Side-chain edits in a minibinder for endoribonuclease L-PSP

The target is endoribonuclease L-PSP from Rhizorhabdus wittichii.

Target sequence: MISGPGVALENPAGVHAPAGQYSHVATVAAGSELIYFAGQVGARADGELEHGFEAQVRRTFENLFALLEAKGLSPANLVRLNYYLTAVDQAGELRRIRRDYLPDPAPATTALVVQLLDPAWLFEMDAVAVRPLA

Starting binder sequence: MSIALYLLGKGAKLRILIRLKDEKGEKHFFPAKVDAKDPKAYEKLEEEVRRYAKEKGIDFSEEEIREAVREFREAVQ

Predicted starting complex, target first:
Amino acid sequence: MISGPGVALENPAGVHAPAGQYSHVATVAAGSELIYFAGQVGARADGELEHGFEAQVRRTFENLFALLEAKGLSPANLVRLNYYLTAVDQAGELRRIRRDYLPDPAPATTALVVQLLDPAWLFEMDAVAVRPLA
Amino acid sequence: MSIALYLLGKGAKLRILIRLKDEKGEKHFFPAKVDAKDPKAYEKLEEEVRRYAKEKGIDFSEEEIREAVREFREAVQ
């Protein structure tokens, strides 16, 4: 059953417990509106990047949250997040920082180390959210 | 100018995201935590909102701060 923010987040039996702040499965109600957000980076409104990994991660979350709010949604409506890191040693810092932003329960999530299109981008994140039925 | 408060989680503490919007429409987001069992929890949340508003130079009235926290409290309960 799906209620509240429009997404059911769960960890079914028979699969290992999540190693961090995420859920294995996100289910949305039929007929609800899915909202896809383009990848966000740690750029301020004038386009200038924050300096350093932590500042870029925090700005990235803030940019996503501003977009959620523009759609009348909140972090509780998040279904899915993808994190794009540029180095493995960033994972611990990301884990620490995201505690300030992620709802509980947290959305279904993937984290990867990749080459991003601009080498100055130290972090990128994309997201899917749901607008619940009235 | 406006204040919004979002509940991120209920555990030993309430985890909250404070959003302040200034006169230009720019949004500023701040994490906060308060002990749900503390009788002064919501007073402390008002203090956090006031502190962040001062930090960003946004002149919210005491009434605006209290109302935003009151609405959040009612929504959580």

Every structure and binding effect here is a computer prediction, and none has been measured.

How does the starting binder fare with p.Ala4Gly and p.Leu8Phe in its first strand and p.Pro31Leu in its third? It ranks far lower, and the edits are dropped. Binder Leu8 originally rests against target Pro75, Tyr101 and Pro103 and shares a backbone hydrogen bond with Asp104. Binder Pro31 meets target Asp100, while binder Ala4 only grazes target Glu69. The new design cannot be placed reliably on the target. Phenylalanine may be too bulky, but no edit can be blamed alone.

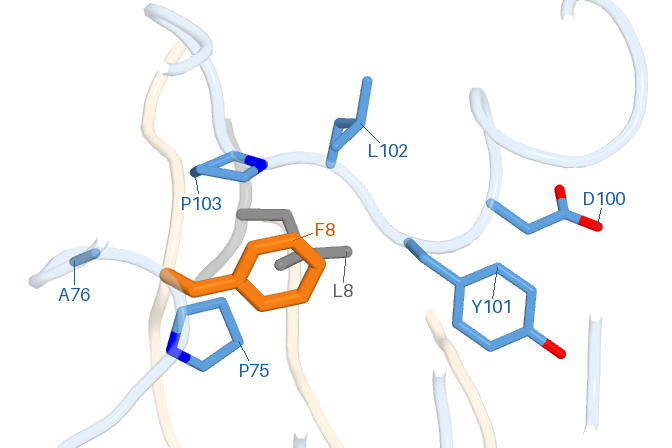
Binder edit p.Leu8Phe is shown near target Pro75, Tyr101 and Pro103, with the old side chain gray, the new one orange and target residues blue. Only one of the repeated predictions is pictured each time, with dashes for its possible hydrogen bonds; a bond that most other predictions lack is treated as absent in the text.

What does p.Leu17His, in the binder's second strand, do? Predicted binding is greatly reduced, so the start remains the running best. The leucine lies against target Phe65, and with histidine no dependable complex emerges. A polar ring is probably a poor partner for this hydrophobic spot.

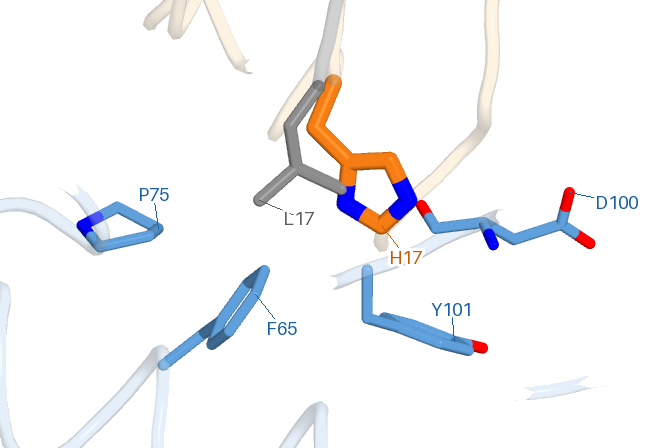
Binder edit p.Leu17His appears with target Phe65 and Tyr101.

What follows from combining p.Arg15Ile in the second strand with p.Phe29Leu and p.Pro31Lys in the third? The design ranks far lower and is discarded. Binder Arg15 hydrogen-bonds to the backbone of target Arg99 and Leu102, which an isoleucine side chain cannot do. Binder Phe29 covers target Glu62, Phe65 and Ala66 along a helix, and leucine offers less surface. Either loss could matter, as could replacing the proline, but the new binding geometry is uncertain.

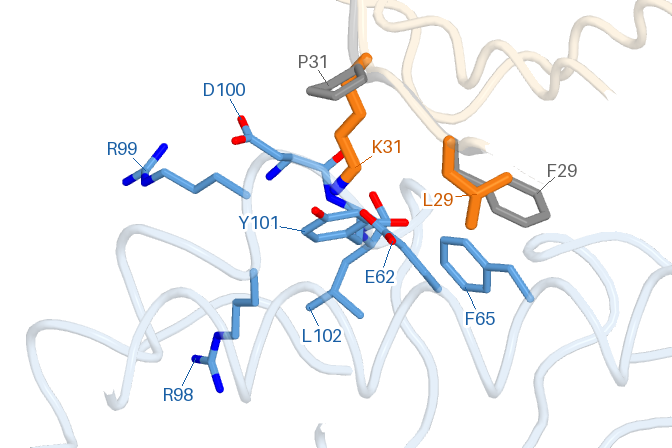
Binder edits p.Phe29Leu and p.Pro31Lys are laid onto the earlier pose near target Glu62, Phe65 and Asp100.

How does p.Leu17Ile compare? Predicted binding is improved, and this becomes the running best. Binder Ile17 keeps the contact with target Phe65 and adds Tyr101. Elsewhere, binder Tyr6 gains packing against target Glu69 and binder Pro31 reaches target Tyr101, though binder Lys27 leaves target Ala66. Isoleucine is hydrophobic and branches near the backbone, a shape that suits strands and may seat the sheet better.

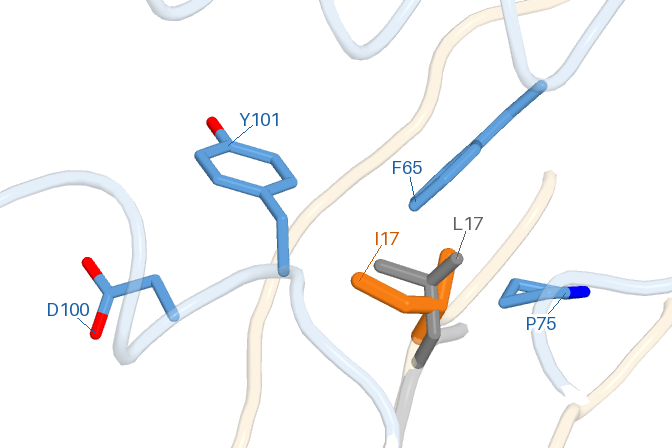
Binder edit p.Leu17Ile is drawn beside target Phe65 and Tyr101.

What happens with p.Leu8Ala, p.Gly9Ser and p.Phe29Ala? This design ranks far lower than the running best and is set aside. It has no convincing placement. Alanine presumably cannot fill the space of binder Leu8 by target Pro75 and Pro103, or that of binder Phe29 by target Phe65. Binder Gly9 scarcely reaches target Asp104, and the serine's share in the result is unknown.

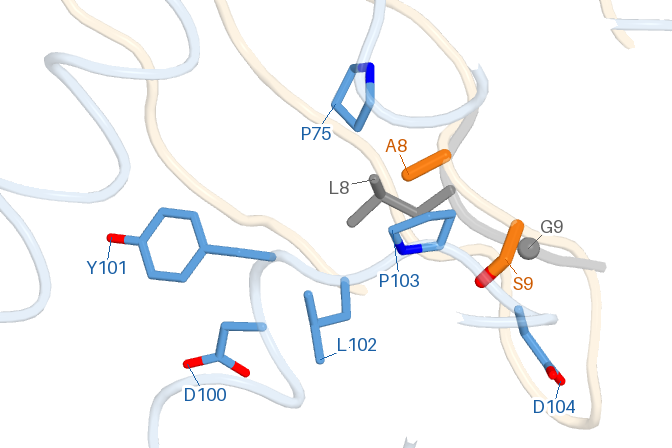
Binder edits p.Leu8Ala and p.Gly9Ser appear near target Pro75, Pro103 and Asp104.

Where do p.Tyr6Met in the first strand and p.Lys27Leu and p.Phe29Leu in the third leave the binder? Predicted binding is reduced, and none is kept. Target Glu69 loses its hydrogen bond from binder Tyr6 and its salt bridge from binder Lys27. The binder shifts, with all the new side chains against target Phe65. New salt bridges join binder Lys21 to target Glu69 and binder Glu26 to target Arg59, but binder Leu8 slips off target Pro75. The fresh contacts apparently do not repay those lost.

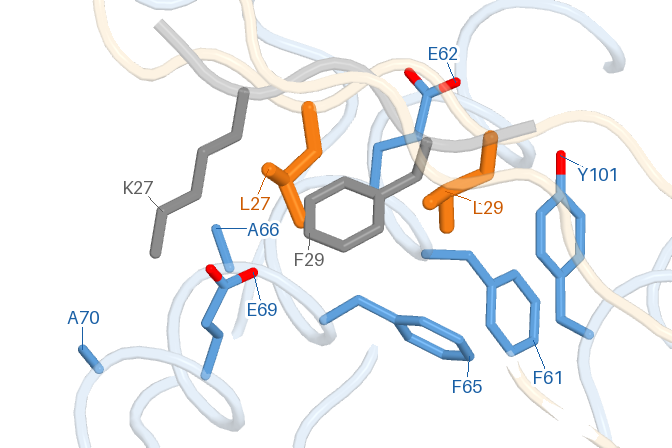
Binder edits p.Phe29Leu and p.Lys27Leu are shown with target Glu62, Phe65, Ala66 and Glu69.

What is the effect of p.Ala4Asp? The design ranks lower, and alanine stays. Where binder Ala4 only brushes target Glu69, aspartate brings a negative charge close to that acidic side chain. Repulsion is the likely cost, even at a position that contributes little contact.

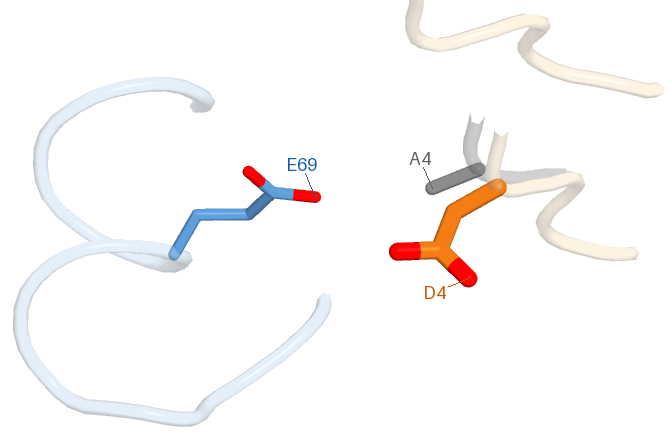
Binder edit p.Ala4Asp appears beside target Glu69.

How do p.Lys27Arg, the loop edit p.Asp35Asn and the first-helix edit p.Tyr52Leu fare together? The design ranks higher, and all three pass into the running best. Binder Arg27 keeps the packing and salt bridge with target Glu69 and also reaches Ala66, while binder Tyr6 loses its packing against target Glu69 but retains the hydrogen bond. Binder positions 35 and 52 make no lasting target contact before or after. Arginine's broad charged end is a plausible contributor, though its effect is not isolated.

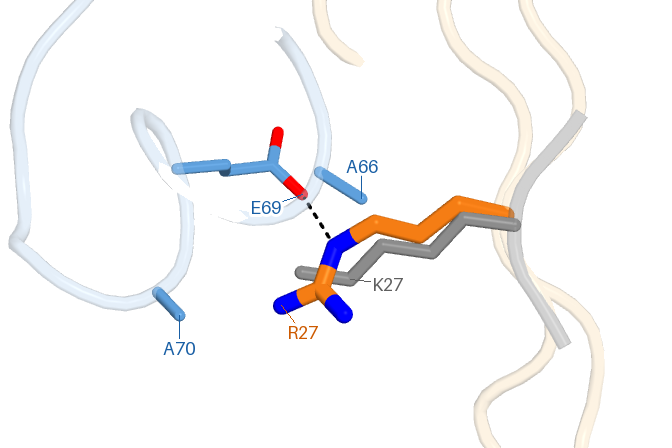
Binder edit p.Lys27Arg is drawn with target Ala66, Glu69 and Ala70.

What comes of p.Leu8Tyr, p.Arg15His and p.Arg27Val? Predicted binding is sharply reduced, so the running best stands. Without a trustworthy complex, chemistry can only suggest causes. Valine cannot form a salt bridge with target Glu69, histidine may fall short of the target backbone at Arg99 and Leu102, and tyrosine may crowd the patch around target Pro75.

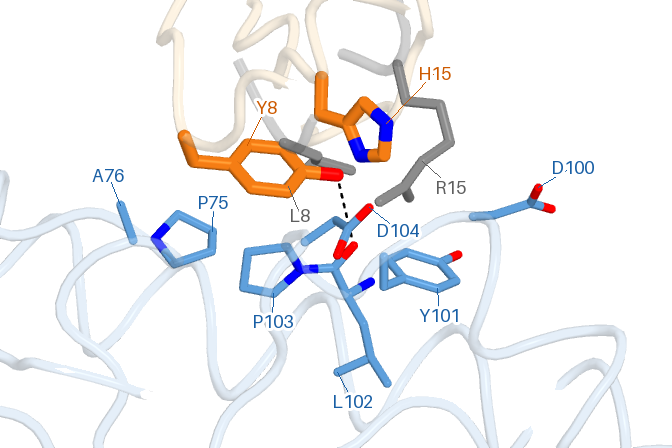
Binder edits p.Leu8Tyr and p.Arg15His appear with target Pro75, Tyr101, Leu102 and Pro103.

What does p.Gly9Lys do in the first strand? It ranks lower, and glycine is retained. Binder Gly9 hardly meets target Asp104, whereas lysine lies against it, though without a salt bridge. The added contact does not explain the decline. Perhaps this position needs glycine's backbone freedom.

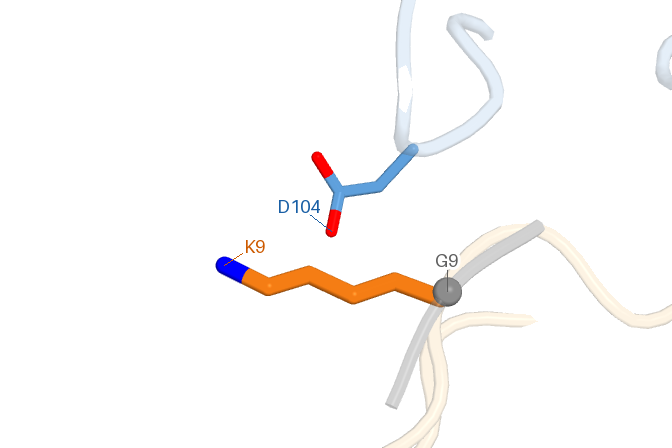
Binder edit p.Gly9Lys is shown next to target Asp104.

How does the binder respond to p.Tyr6Asn, p.Phe29Ile and p.Pro31Tyr? Predicted binding is greatly reduced, and the edits are left behind. No clear binding arrangement results. The smaller replacements may give up the hold of binder Tyr6 on target Glu69, Ser74 and Pro75, and of binder Phe29 on the target helix. Tyrosine may also fit poorly where binder Pro31 meets target Asp100 and Tyr101.

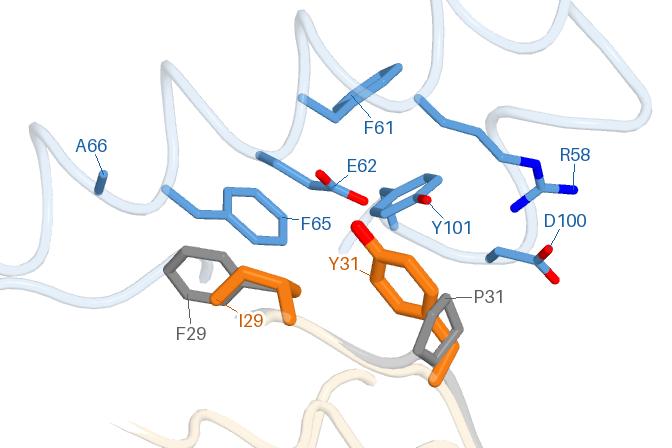
Binder edits p.Phe29Ile and p.Pro31Tyr are overlaid on the earlier pose near target Phe65, Asp100 and Tyr101.

What about p.Pro31Glu alone? The design ranks far lower, so proline remains. Binder Glu31 still touches target Asp100, now with like charges close together, and no longer reaches Tyr101. Packing is also lost between binder Leu8 and target Leu102, binder Ile17 and target Tyr101, and binder Arg27 and target Glu69. Repulsion, perhaps with the loss of proline's compact ring, seems to loosen the wider interface.

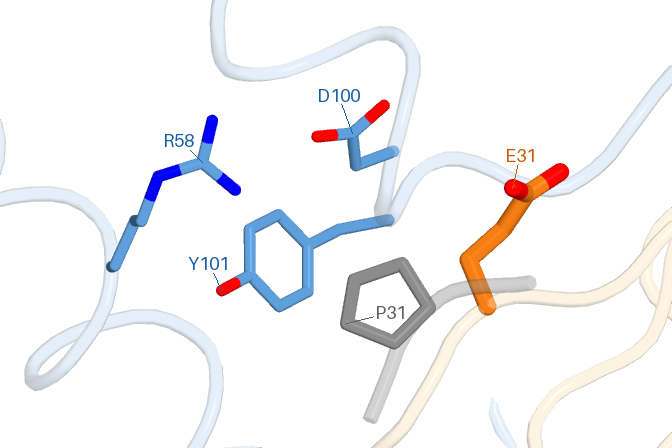
Binder edit p.Pro31Glu appears among target Arg58, Asp100 and Tyr101.

How does the charge reversal p.Lys21Glu, in the second strand, turn out? Predicted binding is reduced, and lysine is kept. Binder Lys21 only skims target Glu69, and glutamate makes no persistent contact, yet binder Arg27 loses its packing against target Ala66 and Glu69. An extra negative charge may unsettle the basic side chains facing this acidic spot.

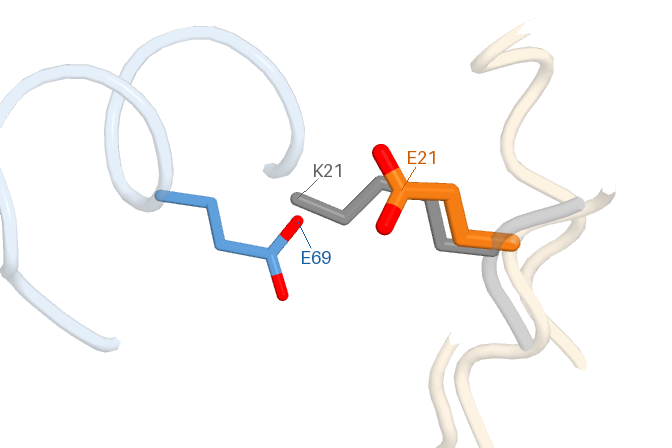
Binder edit p.Lys21Glu is drawn with target Glu69.

Where does a design with p.Arg15Ala, p.Lys21Arg and p.Phe29Leu rank? Far lower, leaving the running best in place. Its position on the target is unresolved. Binder position 21 keeps its charge, so the likelier costs are losing the hydrogen bonding to target Arg99 and Leu102 and the aromatic ring against target Phe65, though these cannot be separated.

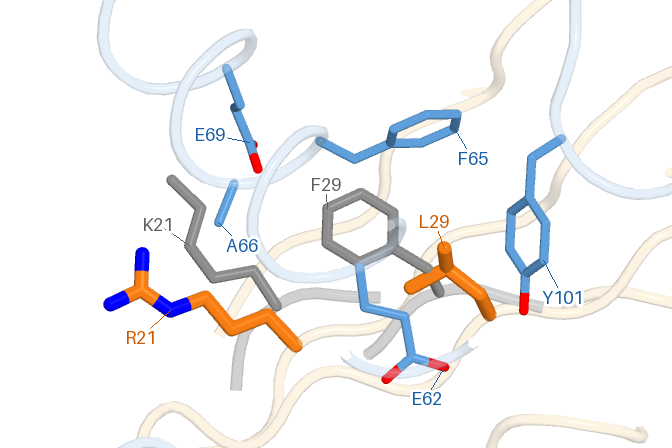
Binder edits p.Phe29Leu and p.Lys21Arg are shown near target Phe65, Ala66 and Glu69.

What results from p.Arg15Gln and p.Arg19Tyr in the second strand together with p.Arg27Asn? Predicted binding is much reduced, and the arginines stay. Binder Gln15 makes only glancing contact with target Arg99 and Asp100, without the former hydrogen bonds. Binder Tyr19 still touches target Glu69, and binder Asn27 target Ala66, but neither keeps a salt bridge to Glu69. Taken together, neutral polar groups seem unable to replace arginine's reach and charge.

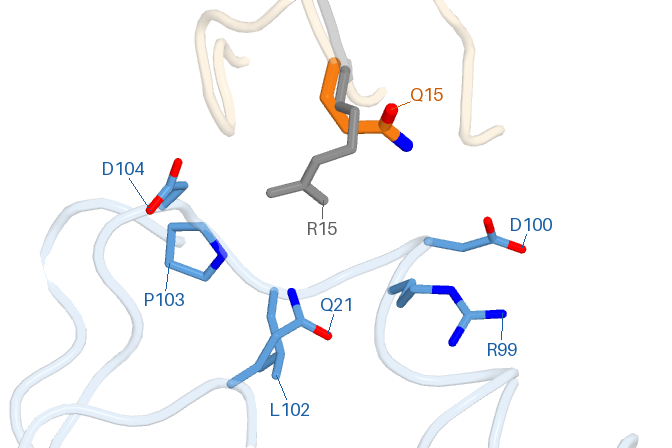
Binder edit p.Arg15Gln appears with target Arg99, Asp100 and Leu102.

What does adding a hydroxyl through p.Phe29Tyr do? The design ranks lower and is not adopted. Binder Tyr29 still lies against target Glu62 and Phe65, but trades packing against Ala66 for hydrogen bonds to that residue's backbone and to Glu69. These bonds may not repay the cost of taking a hydroxyl out of water.

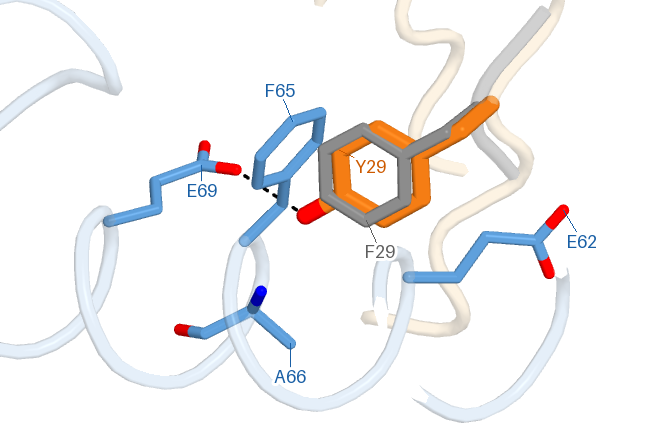
Binder edit p.Phe29Tyr is drawn beside target Glu62, Phe65, Ala66 and Glu69.

What happens when p.Ile17Leu restores the starting residue? Predicted binding is reduced, so isoleucine stays. Here both side chains touch target Phe65 and Tyr101, so reaching Tyr101 cannot by itself explain isoleucine's advantage. Binder Tyr6 regains packing against target Glu69, but binder Leu8, Arg27 and Phe29 lose theirs against target Leu102, Glu69 and Ala66, respectively. Shape at this position probably influences how the neighboring strands settle.

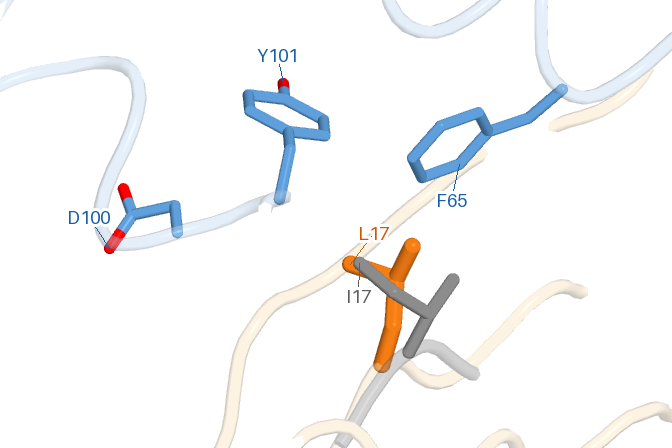
Binder edit p.Ile17Leu appears with target Phe65, Asp100 and Tyr101.

The best design overall carries p.Leu17Ile, p.Lys27Arg, p.Asp35Asn and p.Tyr52Leu. It ranks far higher than the start, and its interface is predicted with confidence.

Final binder sequence: MSIALYLLGKGAKLRIIIRLKDEKGERHFFPAKVNAKDPKAYEKLEEEVRRLAKEKGIDFSEEEIREAVREFREAVQ

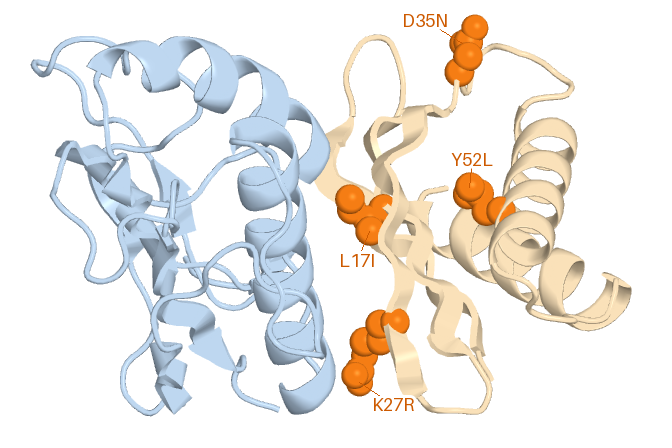
The final complex shows the target in pale blue and the binder in pale orange, with side chains that differ from the start as orange spheres.

The predictions favor a binder sheet with a closely fitted hydrophobic center: Leu8 against target Pro75 and Tyr101 through Pro103, Ile17 against target Phe65 and Tyr101, Phe29 along the target helix at Phe65, and Pro31 by target Asp100 and Tyr101. Around it, they favor binder Arg15 hydrogen-bonding to the target backbone, the backbone of binder Leu8 pairing with target Asp104, and binder Tyr6, Arg19 and Arg27 offering a hydroxyl and positive charges to target Glu69. Single edits support the choices at binder positions 17, 29 and 31, while those at 6, 8, 15, 19 and 27 rest on contacts and combined edits.

On the binder, the predictions disfavor acidic residues at positions 4, 21 and 31, histidine at 17, tyrosine at 29 and lysine in place of Gly9, along with combinations that shrink the central hydrophobic side chains or remove the interface arginines.